Researcher: The target is an HPt domain-containing protein from Nonlabens, possibly just one domain of it.
Target sequence: MKKMTYDLSQIKNISDNDPDFIKMMVDTFVKEMPVDLERLAAAVVEEDRVNVHRFAHKMKPSLELFGLKSHEHAHNLEIWGKEDIQKDINEDFMILHQELENTLIELKRDF
Starting nanobody, numbered sequentially along the chain, as is the target: QVQLQESGGGLVQPGGSLRLSCAASGTDIEYSYMGWYRQAPGKERELVASIITDGSTYYAESVEGRFTISRDNVKNTLYLQMNSLKPEDTAMYYCRDILRQSWGQGTQVTVSS

Folding the sequences together gives this model.
């Protein structure tokens, strides 16, 4: 039995299980999320609250739609960037980075 | 808060054309997945067409070749050009921001002689 970091239940529902539309959404996720992740990484390193909020906010709906648990970590990063919270955000980012990289490998394999 | 307002529906004869518009606020449609869905009486809501971030489009088989989805990123407005309309196209048409999972209120399209 295959173990995956993603869950397509929501995508199947919104696409009426159309395989061409599902493939289109998967391909776009695989194309765009690495770019967003890189931009978020740079903002985290620089402690740039404005851009951490911006890129975490942008990524969160896609992470949630594809069923990634790390949408919760994207939310934490988003809130840190928006509010004056004093905490080390590197753990949230590293968890998000690791899960998303695994998801990208799995999606390229499976689609 | 995402707000989507559809317009352009109406009564049209078979073979006619309509252009639906969906004005969006609270979201940037250029960076989202946008779609048109429809719901005929007694049926479930179904996907009609979508346009995603890189401009790629999808059409349901029943409308391909007759309907065209497009967007104006400056006006933040989604469009559906519907040509060669048939009675089976009669439905409430909804604009959707797929990533934000937000719906418009709908606009009625009725194709009847």
């Amino acid at each position: 039995m295959k173990k995956m970091t993603y869950d397509l239940s929501q995508i199947k529902n919104i696409s009426d299980n159309d395989p061409d539309f599902i493939k289109m959404m998967v391909d776009t996720f695989v194309k765009e999320m690495p770019v967003d992740l890189e931009r978020l990484a740079a903002a985290v390193v620089e402690e740039d609250r404005v851009n951490v909020h911006r890129f975490a906010h942008k990524m969160k709906p896609s992470l949630e739609l594809f069923g990634l648990k790390s949408h919760e970590h994207a939310h934490n990063l988003e809130i840190w960037g928006k509010e004056d919270i004093q905490k080390d955000i590197n753990e949230d980012f590293m968890i998000l980075h690791q899960e998303l990289e695994n998801t990208l490998i799995e999606l390229k394999r499976d689609f | 808060q995402v707000q989507l307002q559809e317009s352009g529906g109406g009564l049209v004869q078979p073979g006619g054309s309509l252009r639906l518009s969906c004005a969006a606020s609270g979201t940037d449609i250029e960076y989202s997945y946008m779609g048109w869905y429809r719901q005929a009486p007694g049926k479930e809501r179904e996907l009609v067409a979508s346009i995603i971030t890189d401009g790629s489009t999808y059409y349901a088989e029943s409308v391909e070749g007759r309907f065209t989805i497009s967007r104006d990123n400056v006006k933040n407005t989604l469009y559906l050009q519907m040509n060669s309309l048939k009675p089976e196209d009669t439905a409430m048409y909804y604009c959707r921001d797929i990533l934000r999972q937000s719906w418009g209120q709908g606009t009625q399209v009725t194709v009847s002689s």
Every structure and every binding effect discussed here comes from a structure prediction model, not from a laboratory test. Trial 1 is Y33K, in CDR1. Any binding penalty from it?

Modeller: Yes, a predicted penalty, so the starting sequence remains the working design. The model places neither version reliably on the target, so there are no contacts to compare. The replacement trades an aromatic ring for a flexible, positively charged chain, and losing tyrosine's character may be what hurts.

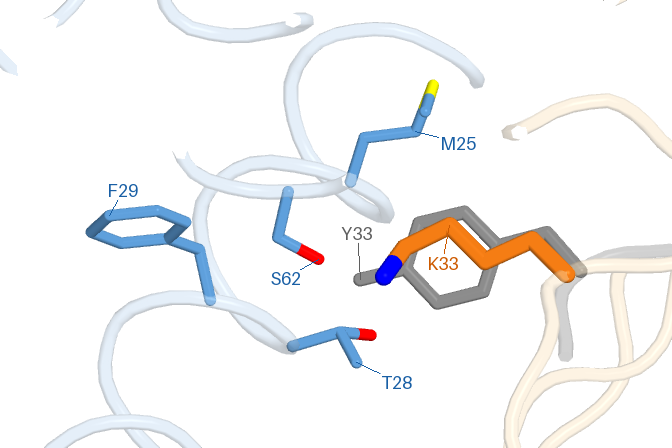
Close-up of Y33K, with the old side chain gray, the new one orange and the target's M25, T28, F29 and S62 blue. Here and below, any dashes link polar atoms that lie close in one sampled model; a bond that most other predictions lack is treated as absent in the text.

Researcher: Trial 2 is Q101N, in CDR3. Assess whether it damages binding to the target.

Modeller: It does; predicted binding suffers, and the working design is unchanged. Again, neither pose is dependable enough to read contacts. Asparagine keeps glutamine's amide on a shorter side chain, so reduced reach is a possible cause.

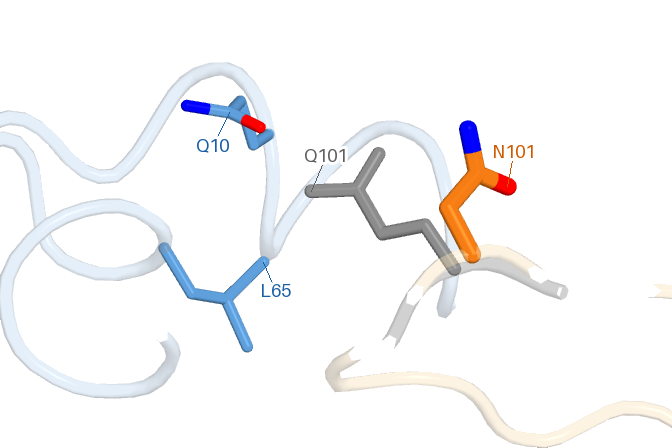
Close-up of Q101N with the target's Q10 and L65.

Researcher: Trial 3 is T53H, in CDR2. True or false: compared with the working design, it changes binding very little.

Modeller: False; binding is predicted to deteriorate, and T53 stays. The model settles on no trustworthy pose before or after. Histidine is bulkier than threonine and carries a ring in place of a small hydroxyl-bearing side chain; that extra size may be unwelcome.

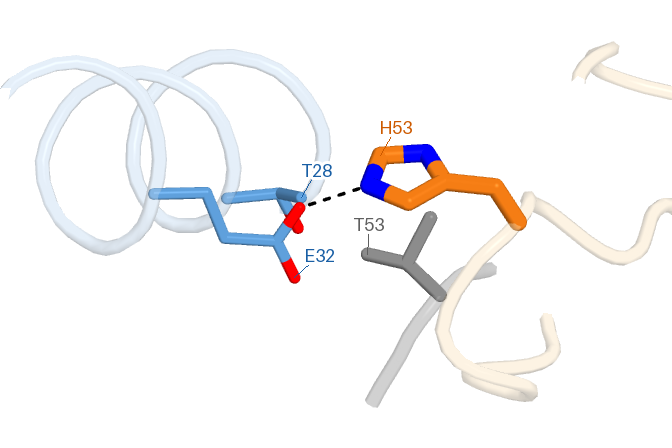
Close-up of T53H with the target's T28 and E32.

Researcher: Trial 4 returns to CDR1 with Y33R. Does this variant lose affinity for the target?

Modeller: Yes, the model expects affinity to be lost, so Y33 is kept. With no reliable pose on either side, the contacts can't say why. Like lysine, arginine brings a positive charge and removes the tyrosine ring, which may explain the similar result.

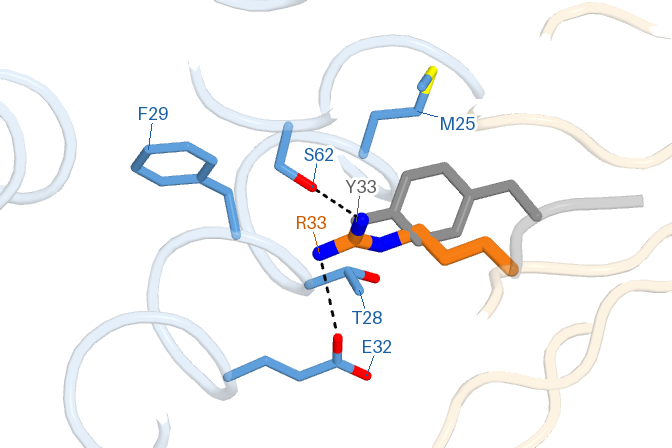
Close-up of Y33R with the target's M25, T28, F29, E32 and S62.

Researcher: Trial 5 is Y33N, polar but uncharged. Where does it stand relative to the working design in terms of binding?

Modeller: Behind it, by prediction; the working design still has Y33. Contacts remain unreadable for both versions. Asparagine is much smaller than tyrosine and has no ring, so lost bulk is a reasonable suspicion. A positive charge, at least, can't be blamed here.

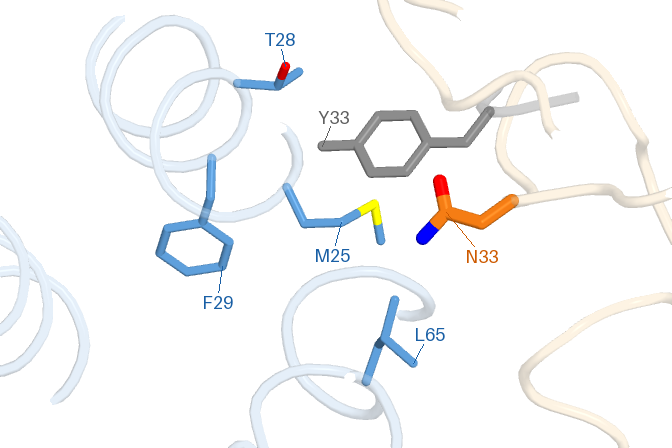
Close-up of Y33N with the target's M25, T28, F29 and L65.

Researcher: Trial 6 is T57I, in CDR2. Does it make this binder a better binder?

Modeller: Yes, it is predicted to, and T57I joins the working design. The starting pose was too uncertain to show what T57 did. In the new one, I57 only grazes the target's M24. Isoleucine is more nonpolar than threonine, which may suit a methionine neighbour, but so slight a touch hardly accounts for the gain.

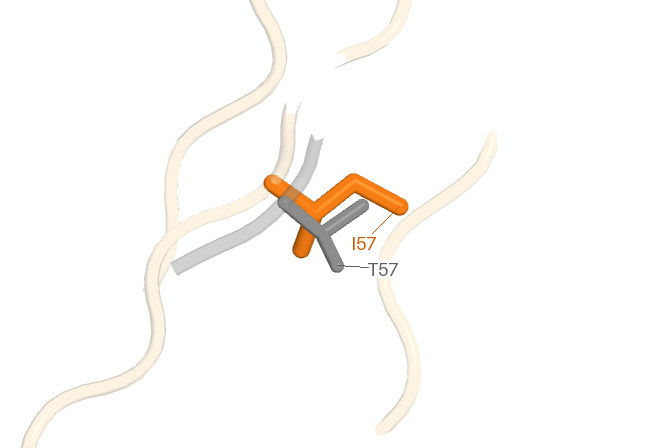
Close-up of T57I, with no target residue near enough to be drawn.

Researcher: Trial 7 is T53R, on that new background. Any binding penalty?

Modeller: Yes, a large one is predicted, and the replacement is dropped. In the working design, T53 hydrogen-bonds to the target's E32. With R53 the model no longer finds a dependable pose. Arginine's opposite charge might have been expected to please E32, yet the prediction goes the other way; its much greater size is one possible reason.

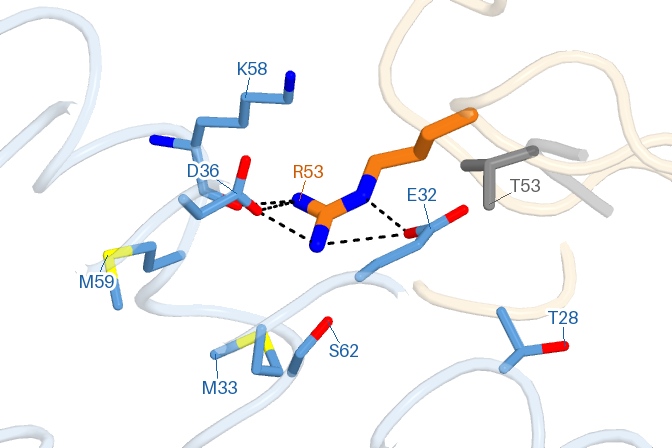
Close-up of T53R with the target's T28, E32, M33, D36, K58, M59 and S62.

Researcher: Trial 8 is Y33F, which keeps the ring and removes the hydroxyl. Assess whether it damages binding.

Modeller: It does; binding is predicted to suffer, and Y33 stays. That tyrosine rests against the target's M25 and T28, whereas the F33 version has no reliable pose. The missing hydroxyl is the whole chemical difference, but no hydrogen bond from Y33 is seen, so the contacts leave this result unexplained.

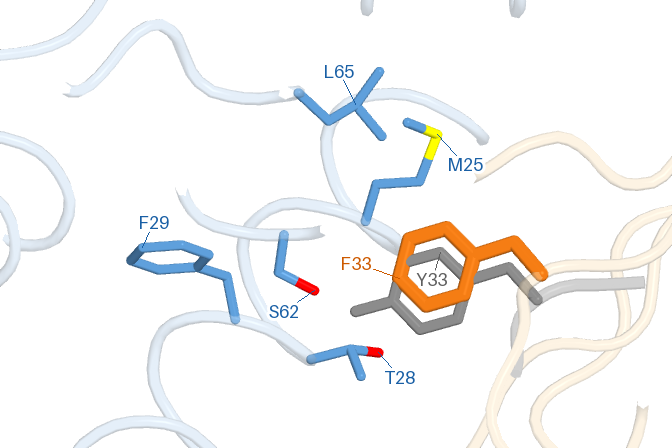
Close-up of Y33F with the target's M25, T28, F29, S62 and L65.

Researcher: Trial 9 is I52L, in CDR2. True or false: binding changes very little compared with the working design.

Modeller: False; binding is predicted to improve, by a wide margin, and I52L is carried forward. I52 packs against the target's M24 and T28; L52 packs against F21, M24 and M25 instead. Both side chains are nonpolar and equal in size, so leucine's different shape may fit this greasy patch better. Elsewhere, the binder's L99 loses its packing on the target's P61.

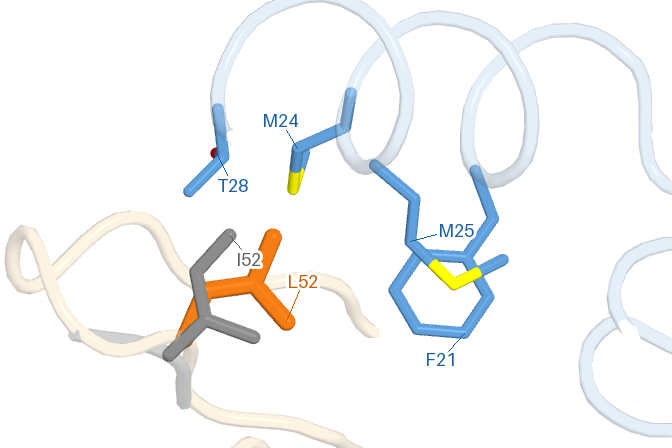
Close-up of I52L with the target's F21, M24, M25 and T28.

Researcher: Trial 10 is L52N, at the same position. Does this variant lose affinity for the target?

Modeller: No, affinity is predicted to be preserved, but without a gain L52 stays in the working design. N52 gives up F21, M24 and M25, and both hydrogen-bonds to and packs on the target's T28. The binder's D54 and L99 gain packing on T28 and P61, while Y37 loses its hydrogen bond to the backbone of I14. Polar contacts may be offsetting the lost nonpolar ones.

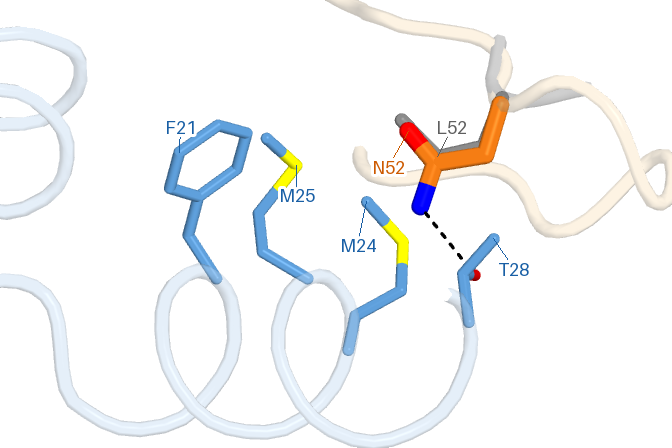
Close-up of L52N with the target's F21, M24, M25 and T28.

Researcher: Trial 11 is D54F, in CDR2. Where does it stand relative to the working design?

Modeller: Far behind, by prediction, so D54 is retained. This aspartate forms a salt bridge with the target's K31, although it also sits near the like-charged E32. F54 leaves the model without a dependable pose. Phenylalanine has no charge to offer K31, which is the likeliest cause.

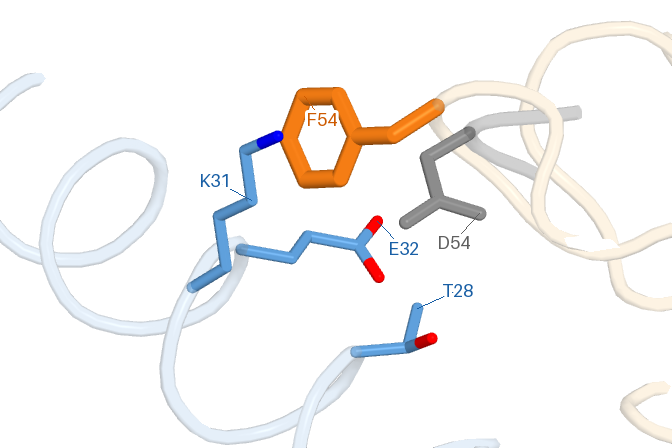
Close-up of D54F with the target's T28, K31 and E32.

Researcher: Trial 12 is Q101T, in CDR3. Does it make this binder a better binder?

Modeller: No, a worse one, by prediction; Q101 stays. Q101 hydrogen-bonds to the target's Q10, and T101 holds no steady contact. Threonine is shorter, so it may simply fail to reach. L52 and D54 of the binder gain packing on T28, and L99 on P61, but those gains don't rescue the variant.

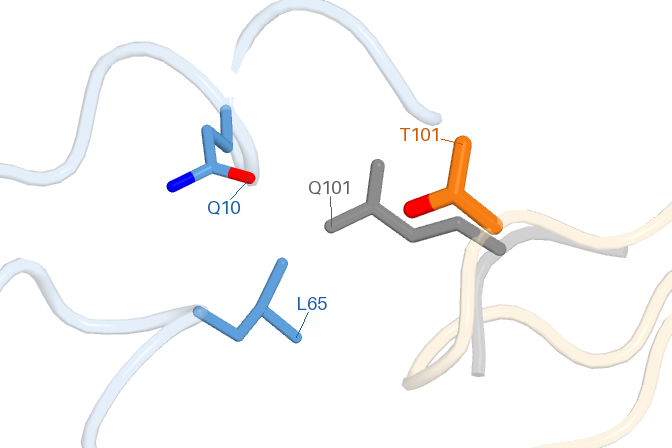
Close-up of Q101T with the target's Q10 and L65.

Researcher: Trial 13 is Y58T, in CDR2. Any binding penalty?

Modeller: Yes, a large predicted one, and Y58 is kept. The tyrosine hydrogen-bonds to the target's D18 and packs on D18, F21 and M24. T58 yields no reliable pose. Threonine still has a hydroxyl but lacks the broad ring, so lost aromatic bulk is a fair inference.

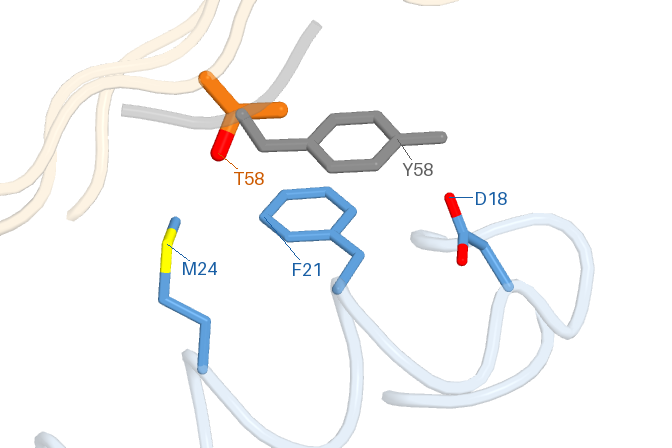
Close-up of Y58T with the target's D18, F21 and M24.

Researcher: Trial 14 is T53S, in CDR2. Assess whether it damages binding.

Modeller: It doesn't; binding is predicted to improve, and T53S enters the working design. S53 keeps the hydrogen bond to the target's E32, while the binder's L52 and D54 gain packing on T28. Serine has the same hydroxyl without threonine's methyl, so the smaller side chain may let its neighbours settle closer.

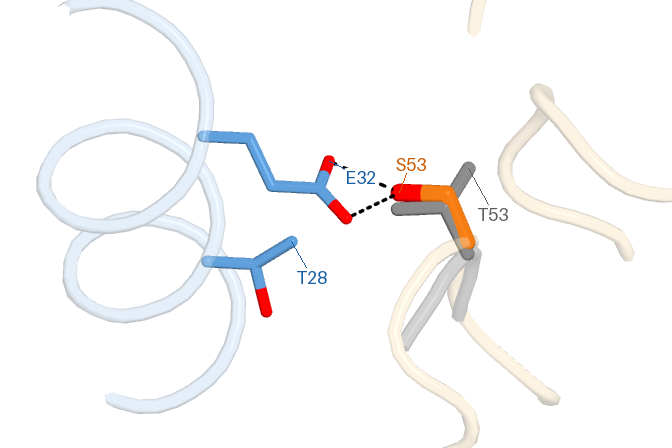
Close-up of T53S with the target's T28 and E32.

Researcher: Trial 15 is D54K, a reversal of charge. True or false: it changes binding very little.

Modeller: False; binding is predicted to deteriorate badly, and D54 remains. The aspartate hydrogen-bonds to and packs on the target's T28, and its backbone hydrogen-bonds to E32. K54 keeps that backbone bond and packs on E32, but loses T28; L52 also loses F21. A positive charge suits E32 but not nearby K31, which may be part of the trouble.

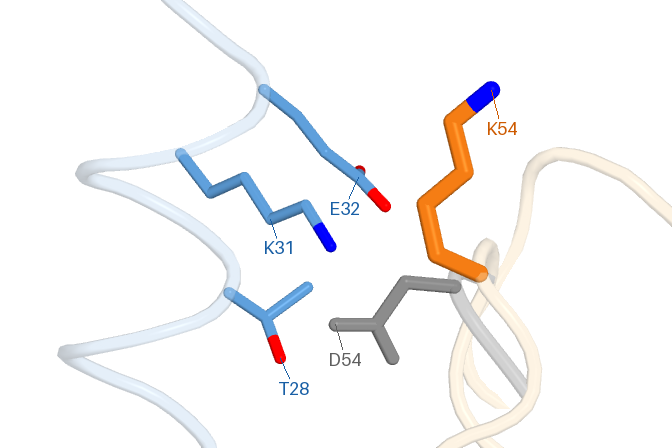
Close-up of D54K with the target's T28, K31 and E32.

Researcher: Trial 16 is R100W, in CDR3. Does this variant lose affinity for the target?

Modeller: No, it is predicted to gain affinity, and R100W is carried forward. R100 makes slight contact with the target's H57 and P61; W100 packs firmly on both. A large aromatic surface plausibly suits them better than a charged chain. The binder's L99 also gains S62, though S50 and L52 lose their packing on F21.

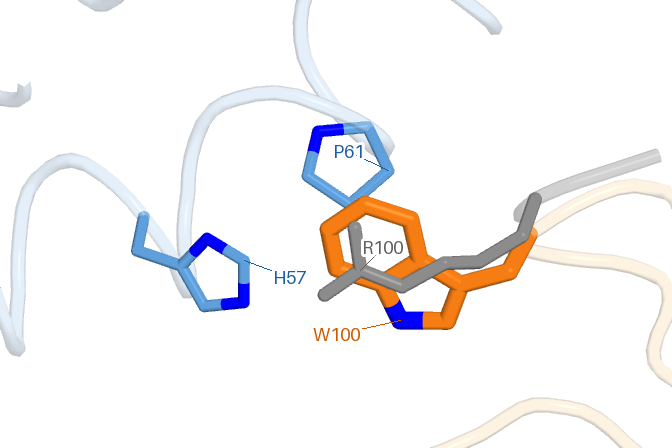
Close-up of R100W with the target's H57 and P61.

Researcher: Trial 17 is L99Y, next door in CDR3. Where does it stand relative to the working design?

Modeller: Behind it, by prediction, so L99 stays. L99 packs on the target's P61 and S62. Y99 keeps that packing and adds hydrogen bonds to S62 and to the backbone of K58. On contacts alone it should do well, so they don't explain the loss; tyrosine's extra bulk may carry a cost they don't show.

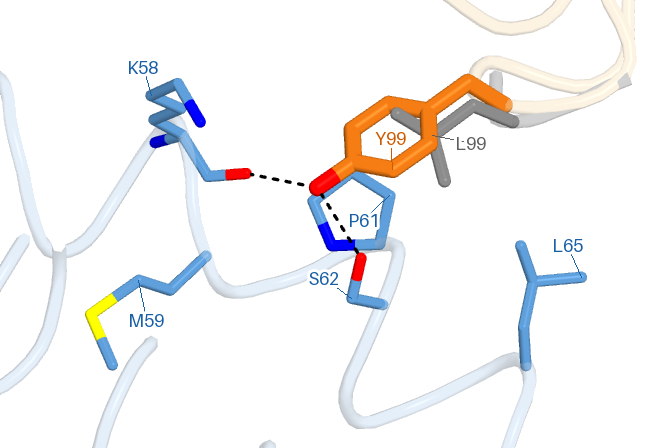
Close-up of L99Y with the target's K58, M59, P61, S62 and L65.

Researcher: Trial 18 is S50E, in CDR2. Does it make this binder a better binder?

Modeller: No, a far worse one, by prediction, and S50 is kept. The serine lightly touches the target's F21 and M24. E50 leaves no reliable pose, probably because a larger, charged side chain is a poor match for those nonpolar neighbours.

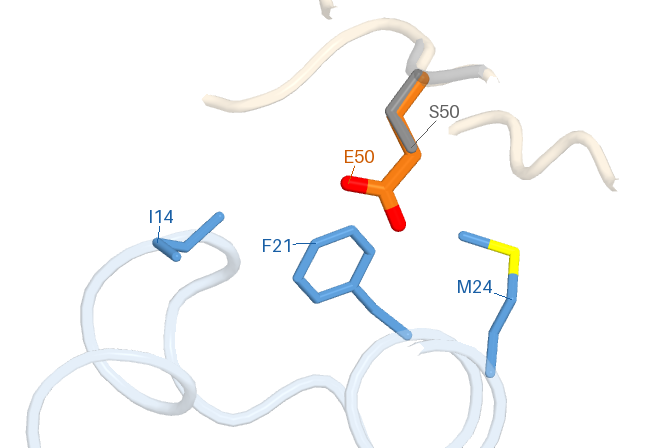
Close-up of S50E, laid onto the earlier design's pose, with the target's I14, F21 and M24.

Researcher: Which design is the overall best?

Modeller: The working design after R100W, which combines T57I, I52L, T53S and R100W. It is predicted to bind far better than the start, with a confidently modelled interface.
Final design: QVQLQESGGGLVQPGGSLRLSCAASGTDIEYSYMGWYRQAPGKERELVASILSDGSIYYAESVEGRFTISRDNVKNTLYLQMNSLKPEDTAMYYCRDILWQSWGQGTQVTVSS

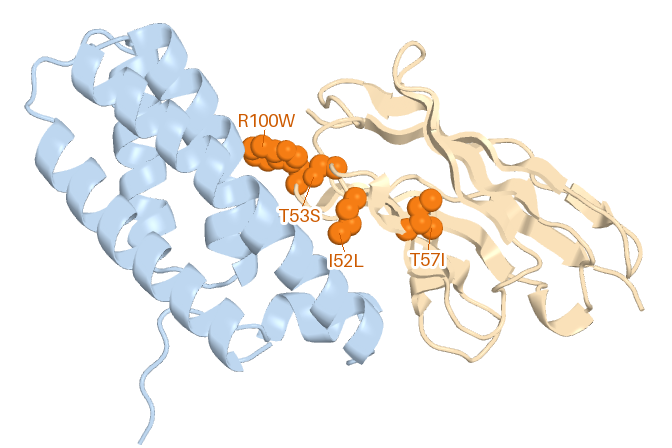
The whole final complex, target pale blue and binder pale orange, with the side chains that differ from the start as orange spheres.

Researcher: What does this target want from a binder?

Modeller: The predictions favor a CDR2 that meets the target's helical surface around F21, M24, M25 and T28. Position 52 does best with leucine rather than isoleucine, though asparagine's level result means a nonpolar residue isn't strictly required. Position 53 wants a small hydroxyl side chain near E32: serine over threonine, with histidine and arginine both worse. Position 54 wants aspartate, which meets T28 and K31; phenylalanine and lysine are both costly. Position 58 wants tyrosine, against D18, F21 and M24. Position 50 is best kept small and uncharged. Isoleucine helps at 57, for reasons the contacts don't settle.

In CDR1, keep Y33, which packs on M25, T28 and L65; even phenylalanine falls short. In CDR3, tryptophan at 100 suits H57 and P61, leucine at 99 beats tyrosine despite fewer contacts, and glutamine at 101 reaches Q10 where shorter asparagine and threonine do worse. Y37, L47, S56 and I98 also touch the target, but no replacement tests them. Above all, avoid judging a change by charge matching or added contacts alone: T53R and L99Y both look attractive that way, and both are predicted to weaken binding.